The surface we are looking at, on a DUF488 domain-containing protein, is an arginine-rich loop and the helices beside it. An 87-residue minibinder covers it with its first and third helices. All the structures and binding effects here are computed rather than measured, and they may be mistaken.

Here is the target: MRVYTIGVYGWSAEHFITRLREEGVEMVVDTRQRRGVRGKEYRFANSLALQNLLRQHGIAYKYIKALAPPVSIRRVQKQIDTAGRVRKRDRESLSSDYITQYERLVLDRYDWSELEEIRKSGIQSIALLCVERNPEACHRSLIACRLQKIYGVEVYHLTP

And here is the starting binder, our first working design: EEEEERREELREEVEEALDWAEELLEDYEEEARGLPPYRRLVRARRELRRALRNPDLSIAELNAIYNDLMDEMDYFDERVEALRAAQ

Modelled complex:
Amino acid sequence: MRVYTIGVYGWSAEHFITRLREEGVEMVVDTRQRRGVRGKEYRFANSLALQNLLRQHGIAYKYIKALAPPVSIRRVQKQIDTAGRVRKRDRESLSSDYITQYERLVLDRYDWSELEEIRKSGIQSIALLCVERNPEACHRSLIACRLQKIYGVEVYHLTP
Amino acid sequence: EEEEERREELREEVEEALDWAEELLEDYEEEARGLPPYRRLVRARRELRRALRNPDLSIAELNAIYNDLMDEMDYFDERVEALRAAQ
């Protein structure tokens, strides 16, 4: 299984879907806590619109809320961003506290059998979706890193 | 059947947006209450909440009102950020 990551910021709908098709992505796994994105240019990534776009291009969609960062963890990173005067879309990395908490509270507790069912269904490539431009600023990179450690999967970060 | 699933999906998105807008209004009440962007966001939130209760709206009509609120939240962020940058 190949694991891609992809965000929303910096993509147009056309470039987003074209890139997924070029890489042969078969399923988008949505890991967002909130499935809406503010801004007219990012309407394509709102849950209903995104599912319609993916369906039109033969790409499956699955929402795994259990992999989304809880509000409490997101609040910690928001406080750090605010103190450093960094906007979410300009963030380059996650704090060590965020990483530690996300790994302990989410990744260590997640029942990976849901991803095994995806593998058993014959899907060989997935894209982990969140919002941030830089994968290093997003929990999707932590999910991908854990999958690489557990299953030895190839990981590719798609950027605009 | 598929339409019912799409309606429930949209309902979840709408409720998420209503909560998000309420959070913004609470966070910026002291700085922005009484300013046009704040009043616009209050109105947009009320309109979407009213629309959610209206059983006669189509999925497309409800989605359009949802998109209006999402746009108003984006505009609000831009205006508040510009005000803070000028201080």

We begin with isoleucine in place of Glu13, phenylalanine in place of Glu23 and glutamine in place of Glu81, a variant that ties with the working design in silico. In the first helix, Ile13 trades hydrogen bonds to the target's backbone for packing against its Arg35 and Ser47. The other two substitutions give up salt bridges to the target's Arg34 and Arg87. Gains and losses may cancel, and nothing is kept.

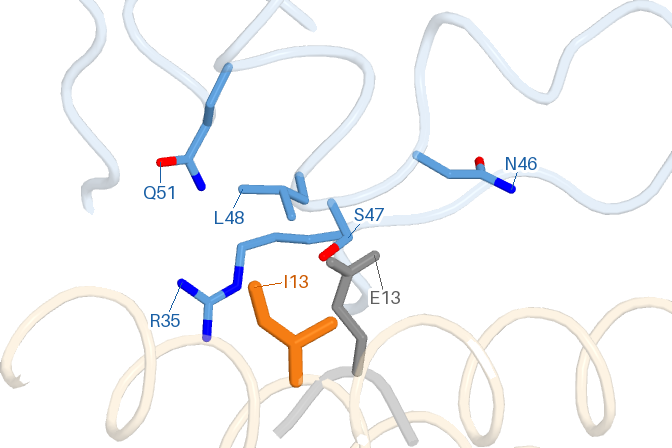
Isoleucine (orange) in place of Glu13 (gray), with the target's Arg35, Ser47 and Leu48 in blue. Each close-up shows one of several predicted models, with close polar atoms joined by dashes; a bond that most other predictions lack is treated as absent in the text.

With valine in place of Glu23, the variant underperforms badly in silico. The glutamate pairs with the target's Arg34, whereas the valine variant cannot be placed reliably. Losing that charge is probably not the whole explanation, since phenylalanine was tolerated here alongside other substitutions.

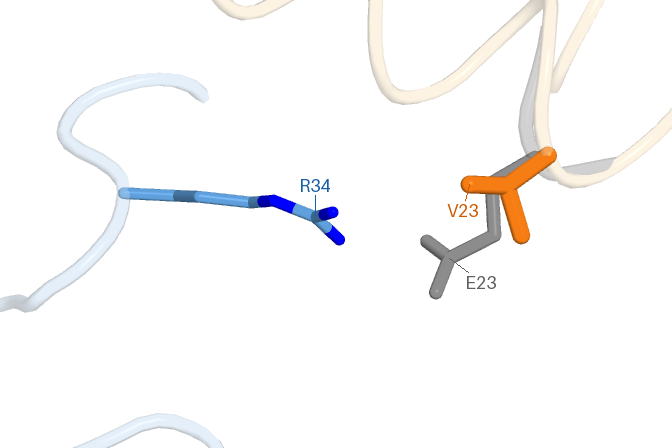
Valine in place of Glu23, overlaid on the earlier pose beside the target's Arg34.

Phenylalanine in place of Glu2 makes no real difference in silico. Near the start of the first helix, the glutamate has no lasting partner, while the ring rests against the target's Arg55. That extra contact seems to be worth little, and we stay with the starting design.

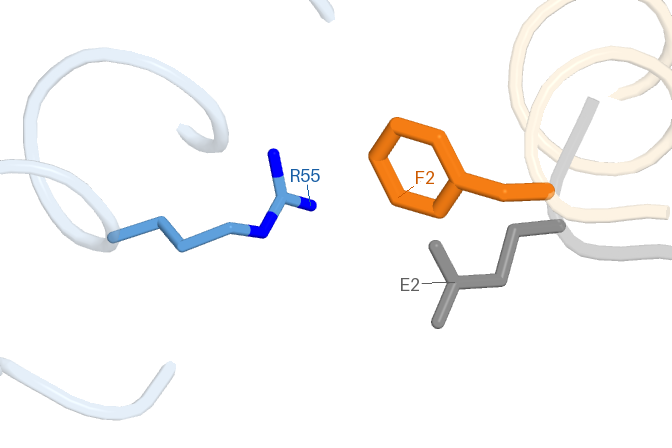
Phenylalanine in place of Glu2, with the target's Arg55.

Now take glycine in place of Tyr66, in the third helix. In silico it underperforms by a wide margin. The tyrosine lies against the target's Asn46, and glycine leaves no side chain to do that. Glycine also tends to loosen helices, so both packing and shape may suffer.

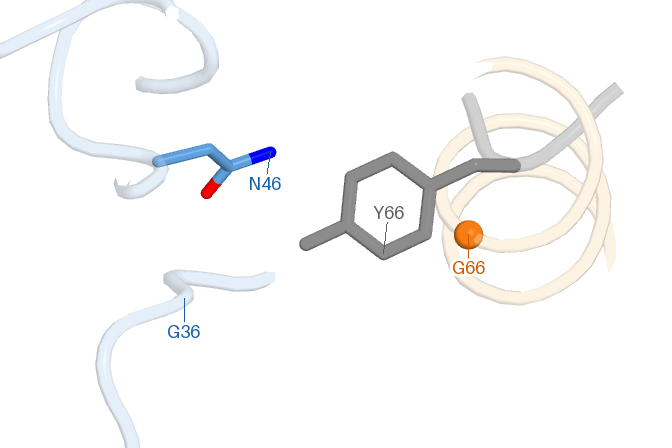
Glycine in place of Tyr66, with the target's Gly36 and Asn46.

One turn along, serine in place of Met70 heavily underperforms in silico. Methionine stretches across Gly36, Val37 and Arg38 of the target's loop, and with serine no dependable binding pose emerges. A short polar side chain presumably cannot fill the space that the long, flexible, nonpolar one occupies.

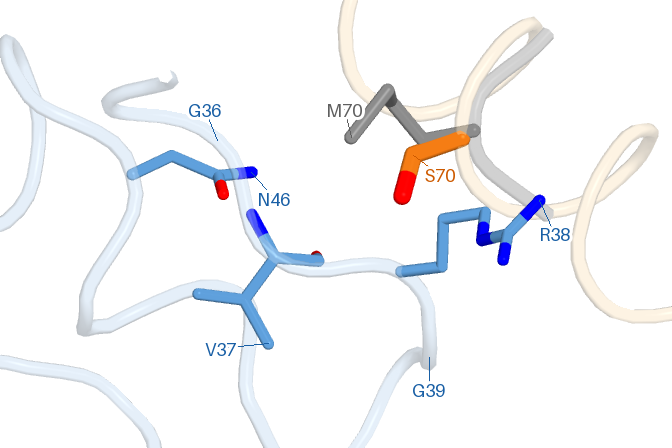
Serine in place of Met70, overlaid on the earlier pose near the target's Gly36, Val37 and Arg38.

Next come tryptophan in place of Glu23, phenylalanine in place of Asp71 and alanine in place of Met73. Together they greatly underperform in silico. The original residues supply salt bridges to the target's Arg34 and Arg43 and packing against its Lys40 and Arg38. The variant's position on the target is uncertain, and we cannot apportion the blame.

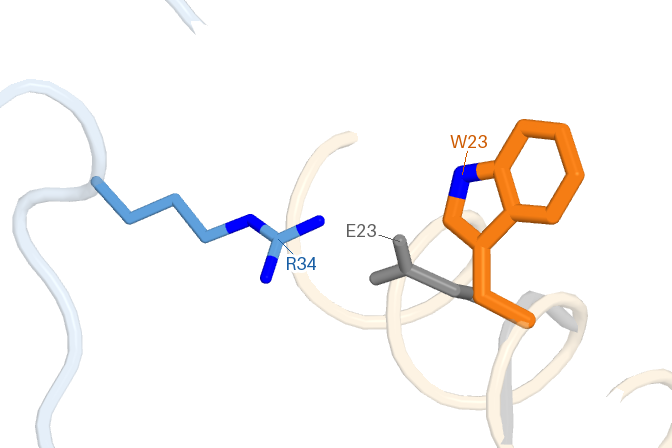
Tryptophan in place of Glu23, overlaid on the earlier pose beside the target's Arg34.

Leucine in place of Glu13 outperforms the working design in silico. The glutamate's hydrogen bonds to the target backbone at Ser47 and Leu48 give way to packing against the target's Arg35 and Ser47. Nearby, the binder's Glu16 gains a salt bridge to that arginine and its Trp20 settles against the target's Gly36 and Val37, though some other contacts go. Leucine favors helices and plausibly suits the nonpolar stem of the arginine. This becomes our working design.

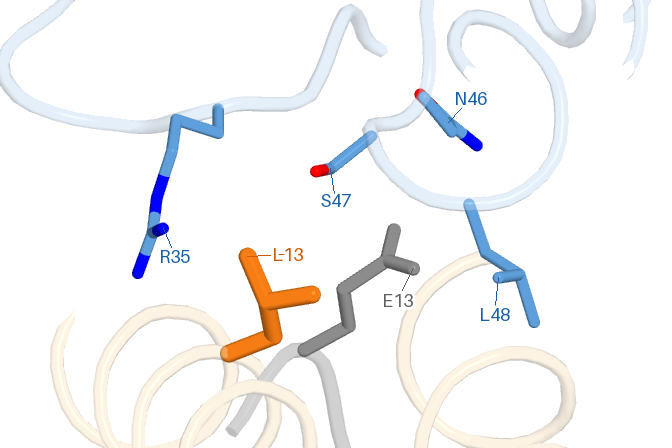
Leucine in place of Glu13, with the target's Arg35, Ser47 and Leu48.

To that we add proline in place of Glu9, alanine in place of Glu12 and tryptophan in place of Tyr66, and the result underperforms severely in silico. Two acidic partners of the target's Arg35 are removed, the ring against its Asn46 grows, and no trustworthy pose remains. Proline may also distort the first helix, but these effects cannot be separated.

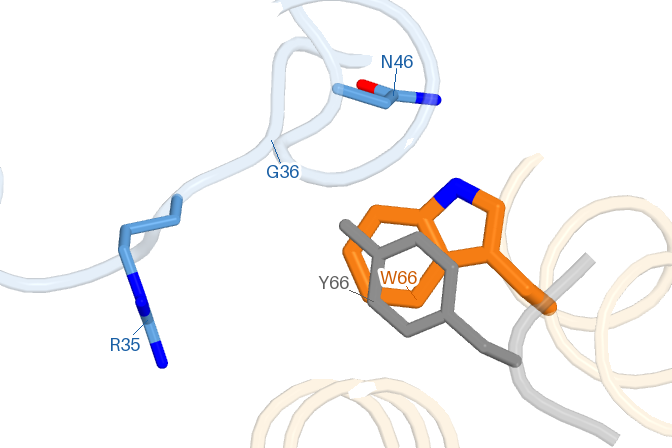
Tryptophan in place of Tyr66, with the target's Arg35, Gly36 and Asn46.

What about glutamate in place of Asp19? It underperforms in silico. The aspartate only grazes the target's Arg34, and the longer glutamate finds no regular partner. Elsewhere, the binder's Glu23 loses a salt bridge to the target's Arg74, but the contacts at the substituted position do not explain the result.

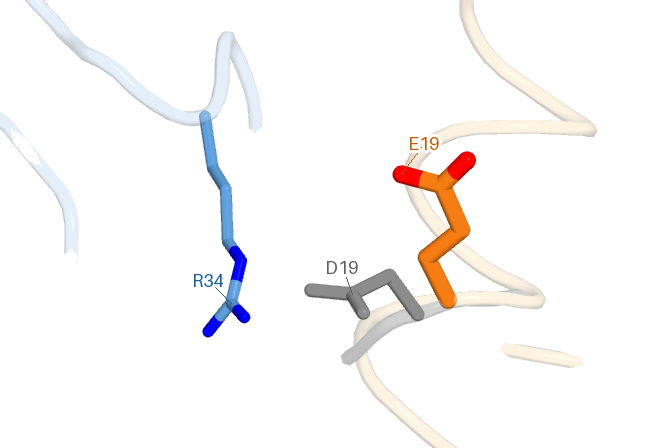
Glutamate in place of Asp19, with the target's Arg34.

A variant with arginine in place of Glu16, glutamine in place of Glu23 and histidine in place of Tyr66 underperforms sharply in silico. In the working design, those glutamates pair with the target's Arg35, Arg34, Arg74 and Lys78, and the tyrosine meets its Asn46. The variant has no convincing pose. Removing two acids and facing a positive surface with arginine is a likely cost, although the histidine could contribute too.

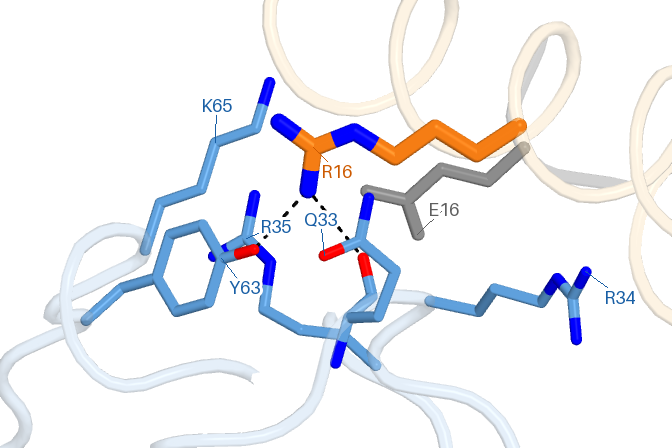
Arginine in place of Glu16, with the target's Gln33, Arg34 and Arg35.

Put leucine in place of Glu16, aspartate in place of Glu26 and phenylalanine in place of Met73, and the variant substantially underperforms in silico. Leu16 leans on the target's Arg34 but gives up a hydrogen bond and a salt bridge to its Arg35. The shorter Asp26 no longer pairs with the target's Arg75, while Phe73 keeps the packing against its Arg38. The lost charge pairs are a reasonable suspect.

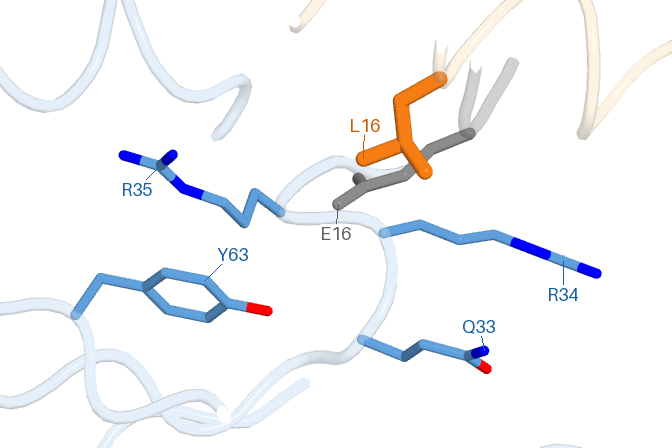
Leucine in place of Glu16, with the target's Gln33, Arg34 and Arg35.

In the third helix, valine in place of Asn63 underperforms in silico. Both side chains touch the target's Leu48, but with valine the binder's Glu9, Glu12 and Glu16 each lose a polar contact with the target's Arg35. Perhaps the branched side chain shifts how the binder sits. Leu13 remains the only substitution carried forward.

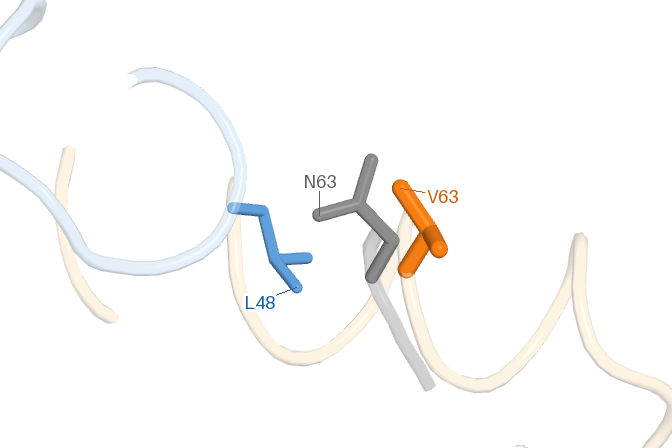
Valine in place of Asn63, with the target's Leu48.

Now consider phenylalanine in place of Glu2, serine in place of Glu9 and methionine in place of Leu52. This variant outperforms the working design in silico by a large margin. Phe2 again reaches the target's Arg55. Ser9 gives up the glutamate's links to the target's Arg35 and Ser47, keeps a hydrogen bond to its Gln51 and nestles against its Leu48. The binder's Leu13 now meets that leucine too, along with the target's Asn46. Position 52, in the second helix, makes no sustained contact before or after.

A smaller residue at position 9 may let the helix fit more closely, and Phe2 alone did little earlier. Still, neither Ser9 nor Met52 is tested alone, so the credit belongs to the set, and all three enter the working design.

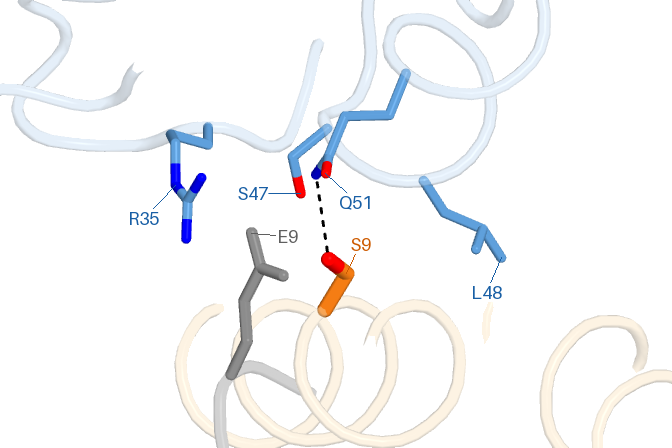
Serine in place of Glu9, with the target's Arg35, Ser47, Leu48 and Gln51.

With serine in place of Glu12, phenylalanine in place of Leu13 and glutamate in place of Met73, the variant underperforms steeply in silico. Ser12 offers the target's Arg35 a hydrogen bond instead of a salt bridge. Phe13 contacts the target's Arg35 and Ser47 rather than its Asn46 and Leu48, and Glu73 exchanges packing and a backbone hydrogen bond for a salt bridge to its Arg38. The binder's Ser9 also leaves the target's Leu48, suggesting that the close fit is disturbed.

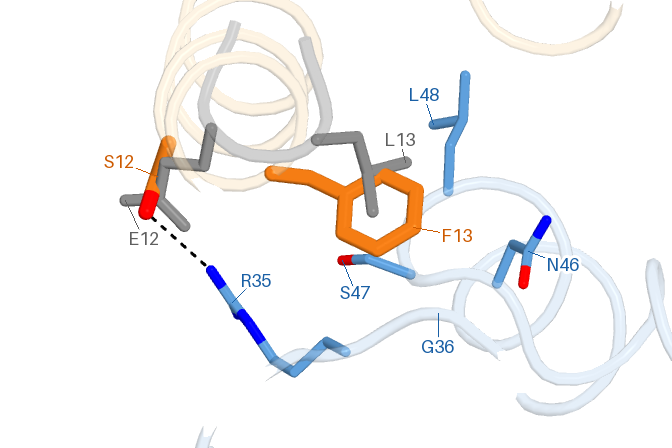
Phenylalanine in place of Leu13 and serine in place of Glu12, with the target's Arg35, Asn46, Ser47 and Leu48.

Tyrosine in place of Ser9, glutamate in place of Asp71 and asparagine in place of Asp74 together underperform in silico. Tyr9 keeps the hydrogen bond to the target's Gln51 but lies against its Arg35 and Ser47 instead of Leu48. In the third helix, Glu71 pairs with the target's Arg43 but no longer its Lys40, and neutral Asn74 forfeits the salt bridge to its Arg38. Either altered packing or lost charge pairing could be responsible.

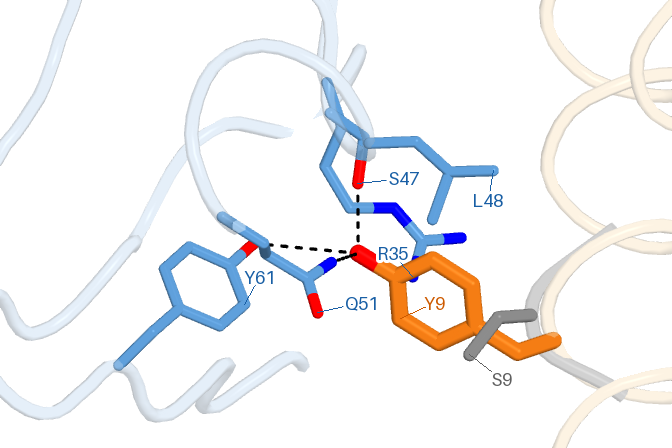
Tyrosine in place of Ser9, with the earlier binder overlaid on the new pose near the target's Arg35, Ser47, Leu48 and Gln51.

Arginine in place of Glu81 leaves performance essentially level in silico. Toward the end of the third helix, the glutamate only brushes the target's Arg87, and the arginine holds no persistent contact. The position appears peripheral, and the substitution is not kept.

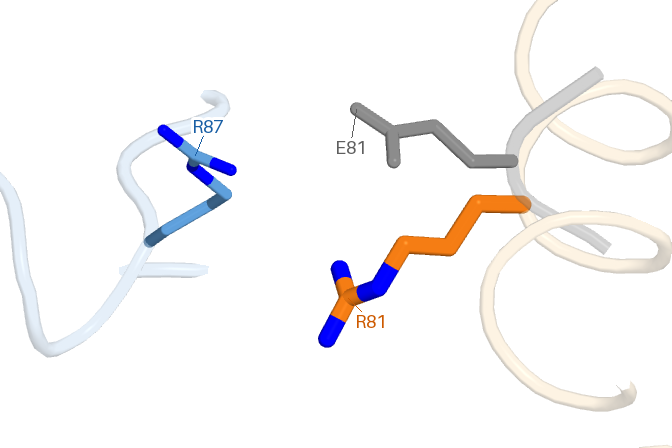
Arginine in place of Glu81, with the target's Arg87.

The best design overall therefore carries Phe2, Ser9, Leu13 and Met52. It far outperforms the start in silico, and its interface is predicted with confidence.

Here is its sequence: EFEEERRESLRELVEEALDWAEELLEDYEEEARGLPPYRRLVRARRELRRAMRNPDLSIAELNAIYNDLMDEMDYFDERVEALRAAQ

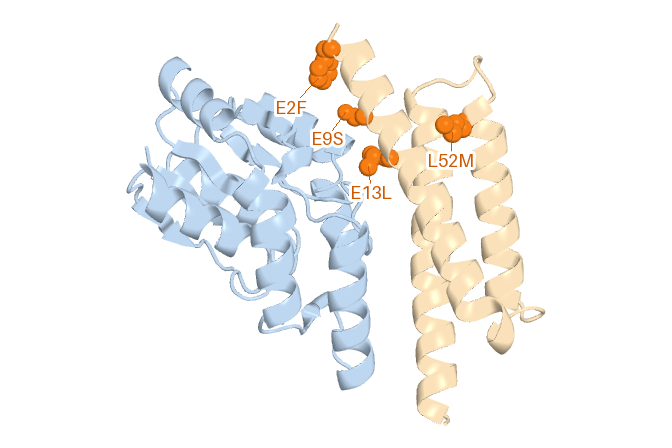
The final complex, with the target pale blue, the binder pale orange and the side chains that differ from the start as orange spheres.

So what does this target want from a binder? Along the first helix, the predictions favor compact packing around the target's Asn46 and Leu48, with leucine at binder position 13 and, in company with Phe2 and Met52, a small serine at 9. They favor covering the target's loop with substantial side chains, the binder's Trp20, Met70 and Met73, and retaining Tyr66, although that ring is not among the final contacts.

Around this packing, the favored design sets acids against the target's arginines and lysines, at binder positions 12, 16, 23, 27, 71, 74 and 77. Most of that evidence comes from modelled contacts or combined substitutions, and acid is not preferred everywhere, as positions 9 and 13 show.

The predictions argue most directly against glycine at 66, serine at 70, valine at 23 or 63, and glutamate at 19. More tentatively, they discourage aromatic rings at 9 and 13, proline within the first helix, and removing several salt bridges at once.